Side-chain swaps in a minibinder against a Ruminococcus dockerin domain-containing protein

Target sequence: MKLVGGSGENPDNPDNPDIKPTLLGDVTLDGVVDVRDVTMLNQYIVKMTDFDDQQLANGDIIKDSKVDLKDLGQLKKYIIKLIDSLG

Starting binder sequence: SEDEAKAIKKKILKNIEKMEALSDKVNAIPDKVKKKAGKLIKAGKPEKVDEGDPDAPDIRIIIEVNRLDQKSNPLLEKYLAIKKAIEAAEANS

This is the structural model for those sequences.
């Protein structure tokens, strides 16, 4: 329980809740995984937009606690059925 | 056609390989620098990287990621449209 602006580690109270993905790859949060999710995931990666905790959970496809180009690559592979599932 | 879909799938796969090859470099770039690049991309002026900015090389990496993504999106849409048409034709003919 610290409100110490500028600390850099866990300054907020409470801790981030434990968020589980509703559907891996669905970063638009519309219940489907398609090319619109590719677009939005790239916008996050290049920092045109930010994600909330649910979007981050859905976008962490490789489960490495990052949402990055590896996850985008998996999403594209899924859409063209090079792989049959995410996760 | 099936040949057209196969050709597009190969282009998509090559695009994915190029993007994944940049993954480690992108992960090493601080979020502050990524946000600089994102502002240029959002403004529609990715070519206006300030050459005097010590972050310019990293900003160019992020701009390249966006360029590669933009190239793949129409390919993904076209691939899915062709596959849907082929599947519909097989089901109904």
């Amino acid at each position: 329980m610290k409100l110490v602006g500028g600390s850099g580690e866990n300054p907020d109270n409470p801790d981030n809740p434990d968020i589980k993905p509703t559907l891996l790859g669905d970063v638009t949060l519309d219940g489907v995984v398609d090319v619109r999710d590719v677009t939005m995931l790239n916008q996050y990666i290049v920092k045109m937009t930010d994600f909330d905790d649910q979007q981050l959970a859905n976008g962490d496809i490789i489960k490495d606690s990052k949402v990055d180009l590896k996850d985008l690559g998996q999403l594209k592979k899924y859409i063209i059925k090079l792989i049959d599932s995410l996760g | 056609s099936e040949d057209e879909a196969k050709a597009i799938k190969k282009k998509i796969l090559k695009n994915i390989e190029k993007m994944e090859a940049l993954s480690d470099k992108v992960n090493a770039i601080p979020d502050k620098v990524k946000k600089k690049a994102g502002k240029l991309i959002k403004a529609g002026k990715p070519e206006k990287v300030d050459e005097g900015d010590p972050d310019a090389p990293d900003i160019r990496i992020i701009i390249e990621v966006n360029r590669l993504d933009q190239k793949s999106n129409p390919l993904l849409e076209k691939y899915l449209a062709i596959k849907k048409a082929i599947e519909a034709a097989e089901a109904n003919s």

The target is a dockerin domain-containing protein from Ruminococcus sp., and the binder has 93 residues. All structures and outcomes here are computed predictions, and none comes from a laboratory measurement.

The site is largely helical and mixes hydrophobic side chains with polar and charged ones. The binder's first helix runs along target Asp68, Leu69, Leu72, Lys76, Lys77 and Ile80. Its second meets target Val46, Lys47 and Met48, and its third crosses target Val35, Thr39 and Asn42 while also reaching Lys76 and Ile80.

The first design combines I16E and M19H in the first helix and is inferior to the start by the score. Binder Ile16 originally rests against target Lys76 and Lys77, and binder Met19 against target Leu72. After the swaps, the binder cannot be placed reliably. Lost hydrophobic packing is a plausible cause, though neither swap can be blamed alone.

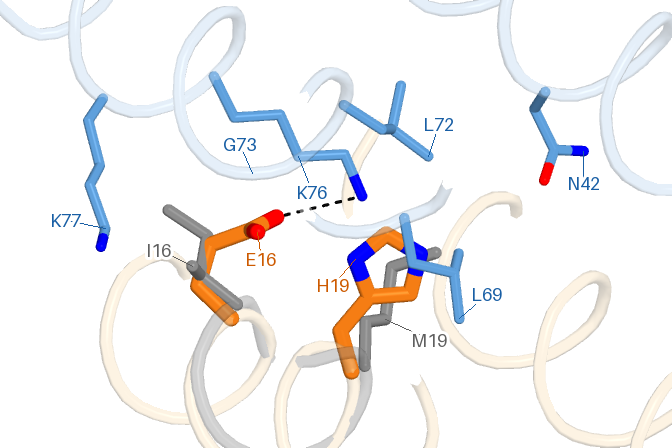
I16E and M19H, with old side chains in gray, new ones in orange and target residues, including Leu72, Lys76 and Lys77, in blue. In every panel, a dashed line is a polar contact in that particular model; the text counts only contacts that most of the models share.

Pairing S23N in the first helix with L76I in the third gives a design far superior to the start. Binder Ser23 lies against target Leu69 and Lys70, whereas Asn23 contacts target Asp68 and Leu69, hydrogen bonding to the former and to the backbone of the latter. Binder residue 76 shifts from target Val35 and Val38 to Lys76 and Ile80. Either the hydrogen bonds or the repacking could account for the gain, and both swaps are carried forward.

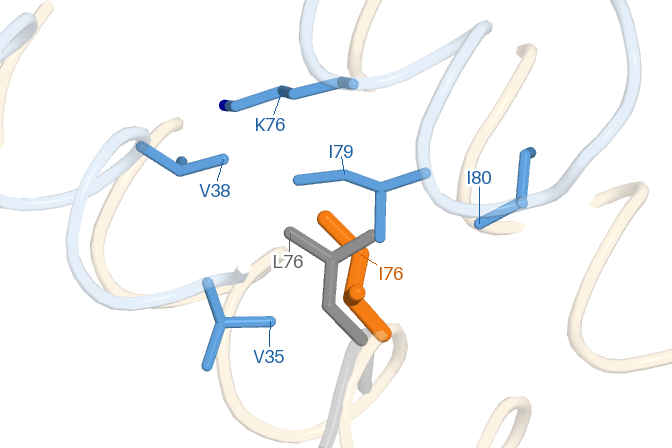
L76I among target Val35, Val38, Lys76, Ile79 and Ile80.

E87W, late in the third helix, is inferior to the best design so far. Neither side chain keeps a stable contact with the target, yet binder Met19 loses its packing against target Leu69 and Leu72. The local contacts do not explain this distant effect.

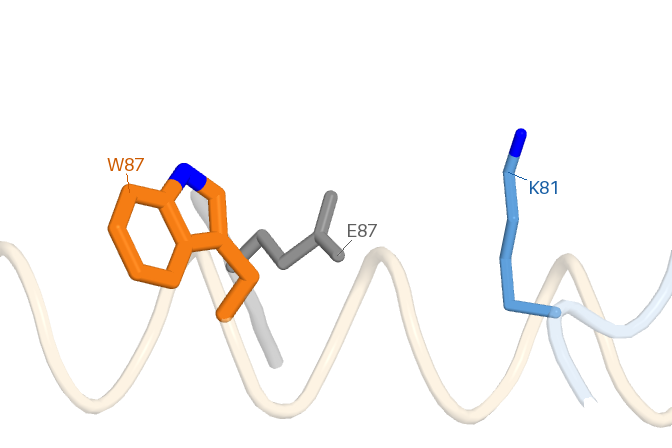
E87W with target Lys81.

The swap I16V also yields an inferior design. One carbon shorter than isoleucine, binder Val16 keeps target Lys76 but touches Gly73 in place of Lys77, while binder Lys9 gains target Ile80. The longer side chain probably covers the hydrocarbon stems of the two target lysines better.

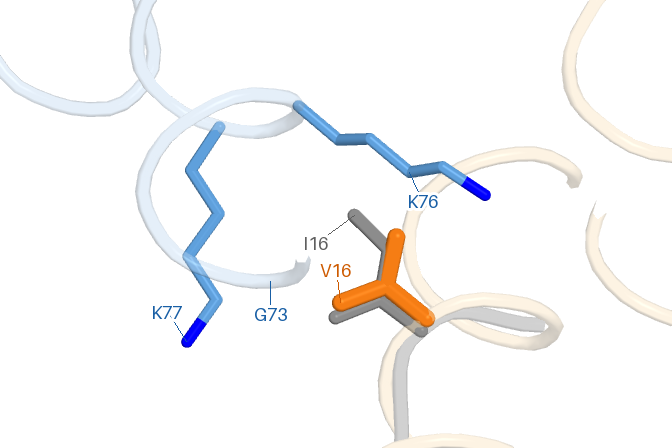
I16V beside target Gly73, Lys76 and Lys77.

With I76V, the design is far inferior by the score. Binder Ile76 spans target Lys76 and Ile80, but valine reaches only Ile80. Elsewhere, binder Met19 loses target Leu69 and binder Asn27 gains packing against target Asp68. So large a penalty for one carbon suggests that this position must be filled closely.

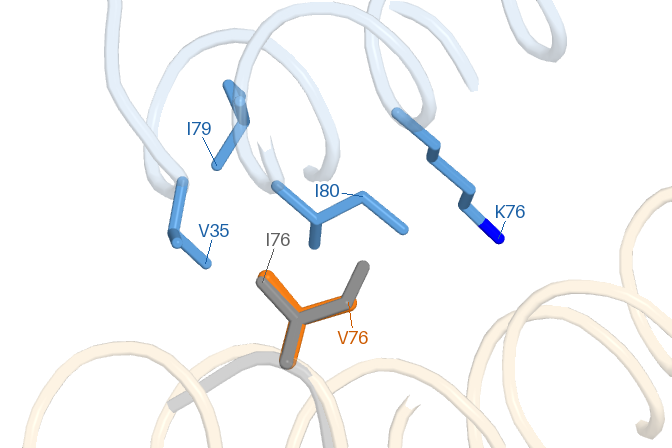
I76V with target Val35, Lys76, Ile79 and Ile80.

Together, N23V and the second-helix swap K34I are inferior to the best design so far. Binder Val23 sits against target Leu69 and Lys70, but its side chain cannot form the hydrogen bonds of asparagine. Binder Ile34 keeps the lysine's contact with target Lys47 and adds Val46. The lost bonds may outweigh the added packing, although the pair leaves this uncertain.

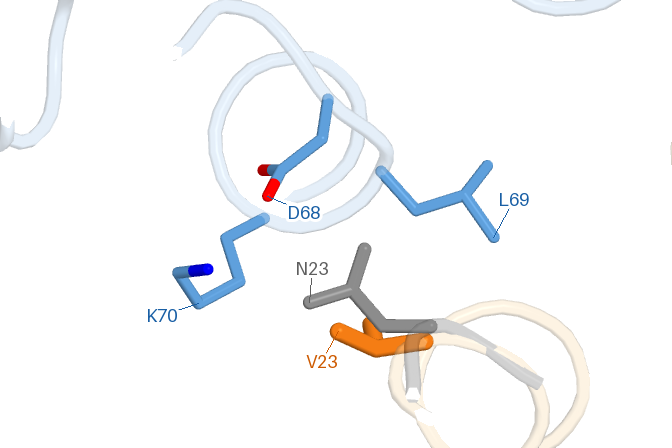
N23V near target Asp68, Leu69 and Lys70.

N27K in the first helix proves far inferior. The hydrogen bond from binder Asn27 to target Asp68 gives way to a salt bridge and packing with the same residue. Opposite charges attract, but an exposed ion pair competes with water, and holding a flexible lysine still has a cost. The compact amide may therefore suit this target loop better.

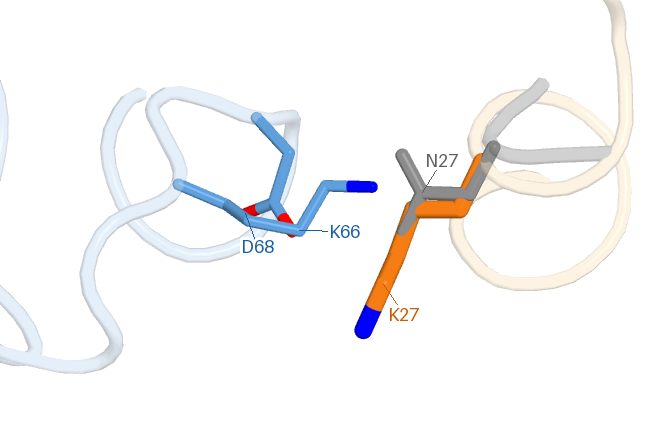
N27K with target Lys66 and Asp68.

The design carrying E77D in the third helix is inferior by the score. Binder Glu77 leans on target Val35, which the shorter aspartate only grazes. Since the charge is unchanged, reach is the likely difference.

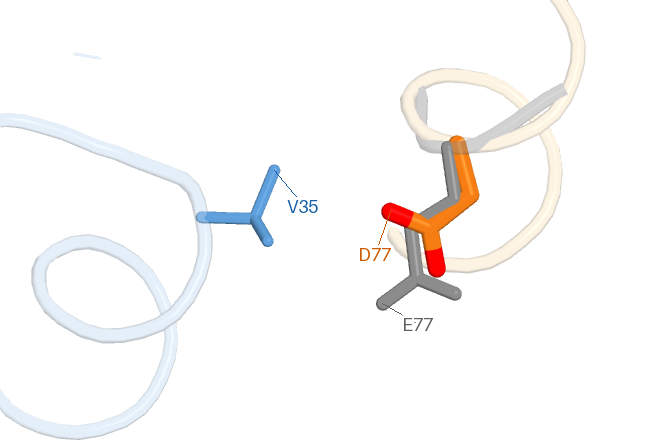
E77D beside target Val35.

L13V in the first helix is superior to the best design so far and is kept alongside S23N and L76I. Both leucine and valine lie against target Leu82, a loop residue. The smaller side chain may fit there more comfortably, but the unchanged contacts do not show why it gains.

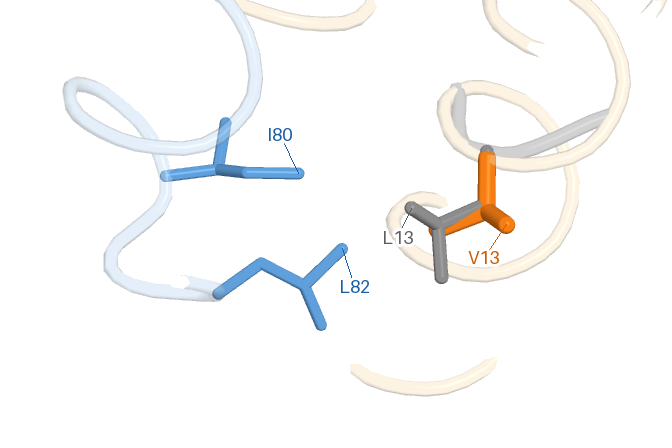
L13V with target Ile80 and Leu82.

Combining A37F in the second helix with I76R produces a far inferior design. Beforehand, binder Ala37 just brushes target Val46, and binder Ile76 fits against target Lys76 and Ile80. Afterward, no dependable bound arrangement emerges. Arginine might be repelled by the target lysine, or the phenyl ring might crowd the interface.

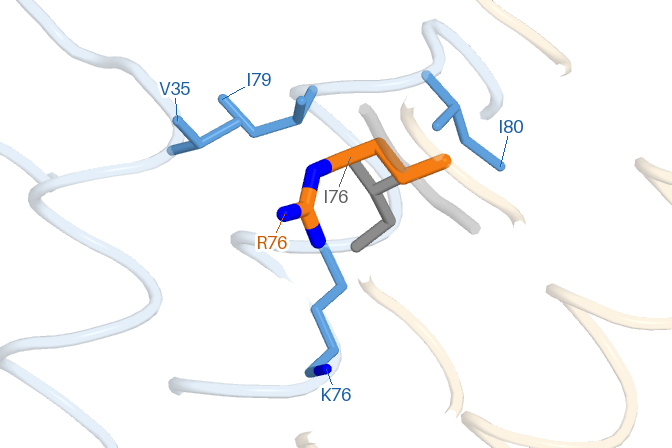
I76R among target Val35, Lys76, Ile79 and Ile80.

N23S with K78E is likewise far inferior by the score. Restoring binder Ser23 trades the hydrogen bonds to target Asp68 and the Leu69 backbone for simple contact with Leu69 and Lys70. Binder residue 78, in the third helix, has no lasting target contact in either form. This points toward position 23, though an indirect effect of the charge reversal remains possible.

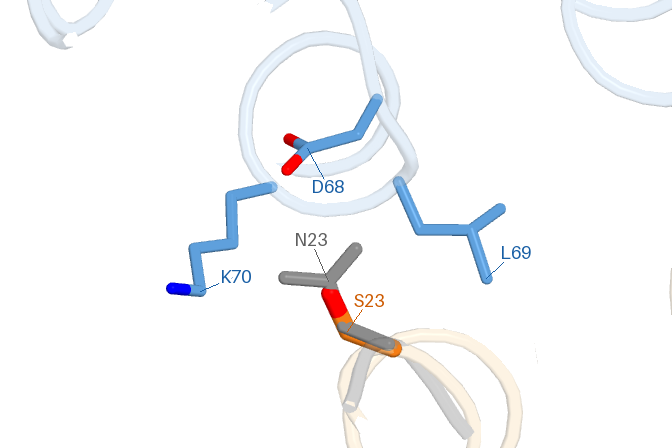
N23S near target Asp68, Leu69 and Lys70.

In the third helix, S72D gives a design inferior to the best so far. Binder Ser72 hydrogen bonds to target Lys76, and aspartate turns that link into a salt bridge. Binder Asp69 already pairs with the same lysine, so a second carboxylate one turn away may cost more in repulsion and lost hydration than it returns.

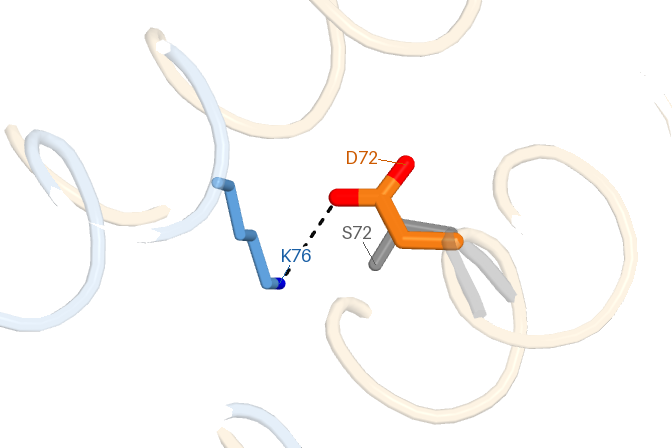
S72D beside target Lys76.

The pair G38Q and I76Q is far inferior. Binder Gly38, in the second helix, normally shares a backbone hydrogen bond with target Val46, while binder Ile76 covers target Lys76 and Ile80. With both glutamines, the binder's position becomes uncertain. A side chain at 38 could block the close backbone approach, and an amide at 76 could spoil hydrophobic packing, but the effects cannot be separated.

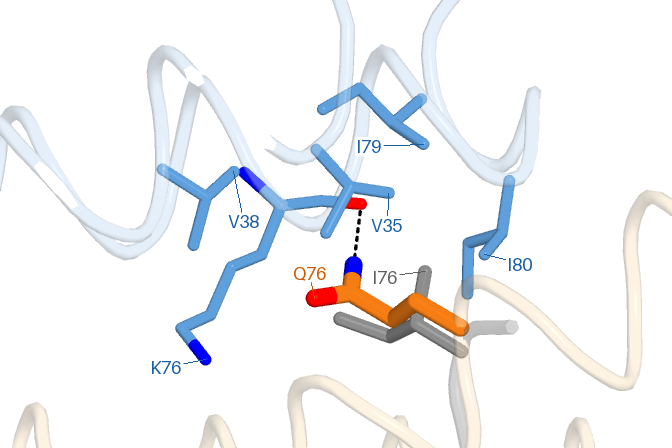
I76Q with target Val35, Val38, Lys76, Ile79 and Ile80.

By the score, D69T in the third helix is superior, and it joins the retained swaps. Binder Asp69 contacts and hydrogen bonds to target Asn42 and forms a salt bridge with target Lys76. Threonine offers both partners a hydrogen bond and packing. Binder Asn73 also gains a hydrogen bond to target Thr39, and both it and binder Ile76 now touch target Val35. The small neutral residue may let this helix settle more snugly.

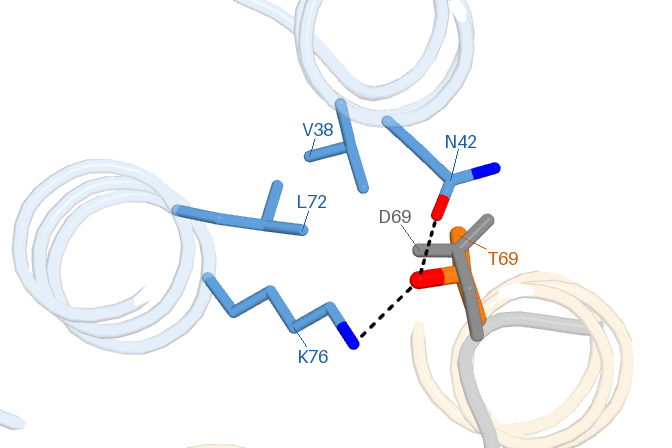
D69T among target Val38, Asn42, Leu72 and Lys76.

V65H, one turn away, is far inferior to the best design so far. Binder Val65 lies against target Val46 and Leu69. Histidine keeps Leu69, loses Val46 and hydrogen bonds to target Asn42, while binder Thr69 loses its own bond to Asn42 and its packing against target Lys76. The larger polar ring appears to gain its bond at a neighbor's expense.

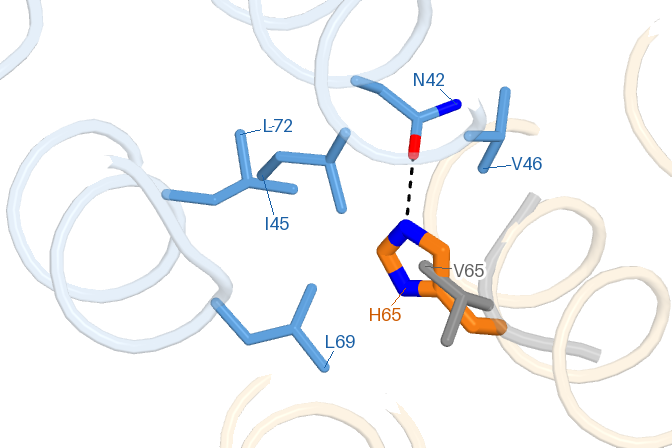
V65H with target Asn42, Ile45, Val46, Leu69 and Leu72.

M19Q is about level by the score and is not adopted. Binder Met19 touches target Leu69, Leu72 and Lys76. Glutamine keeps both leucine contacts and hydrogen bonds to the Leu69 backbone and to Lys76. That target lysine also gains a bond from binder Asn15 but loses packing with binder Thr69. The new bonds may only just repay the cost of burying an amide.

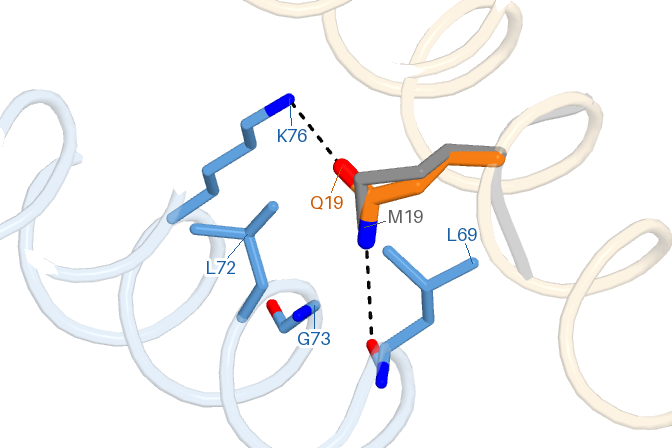
M19Q near target Leu69, Leu72, Gly73 and Lys76.

The best design overall carries L13V, S23N, D69T and L76I. It is far superior to the start by the score, and its interface is predicted with confidence.

Final binder sequence: SEDEAKAIKKKIVKNIEKMEALNDKVNAIPDKVKKKAGKLIKAGKPEKVDEGDPDAPDIRIIIEVNRLTQKSNPLIEKYLAIKKAIEAAEANS

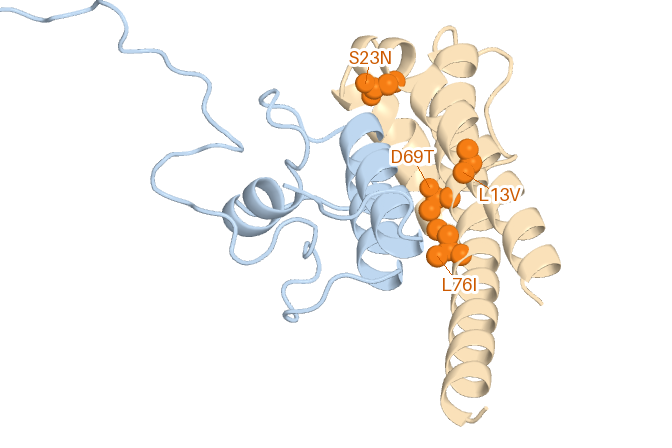
The final complex, with the target in pale blue, the binder in pale orange and side chains that differ from the start as orange spheres.

Against this target, the predictions favor closely sized hydrophobic side chains on the binder: isoleucine at 76 against target Val35, Lys76 and Ile80, isoleucine at 16 across target Lys76 and Lys77, valine at 65 against target Val46 and Leu69, and valine at 13 beside target Leu82. Binder position 19 accepts methionine or glutamine, and glutamate at 77 supplies the reach to target Val35.

For polar contacts, they favor compact neutral groups: binder Asn23 and Asn27 at target Asp68, binder Thr69 between target Asn42 and Lys76, and binder Ser72 at that same lysine. They disfavor trading these for the salt bridges tried at binder positions 27, 69 and 72, shortening residues 16, 76 or 77, and placing histidine at 65. Polar replacements at binder positions 16 and 76 and added bulk at 37 and 38 also look unfavorable, though that evidence comes only from paired swaps.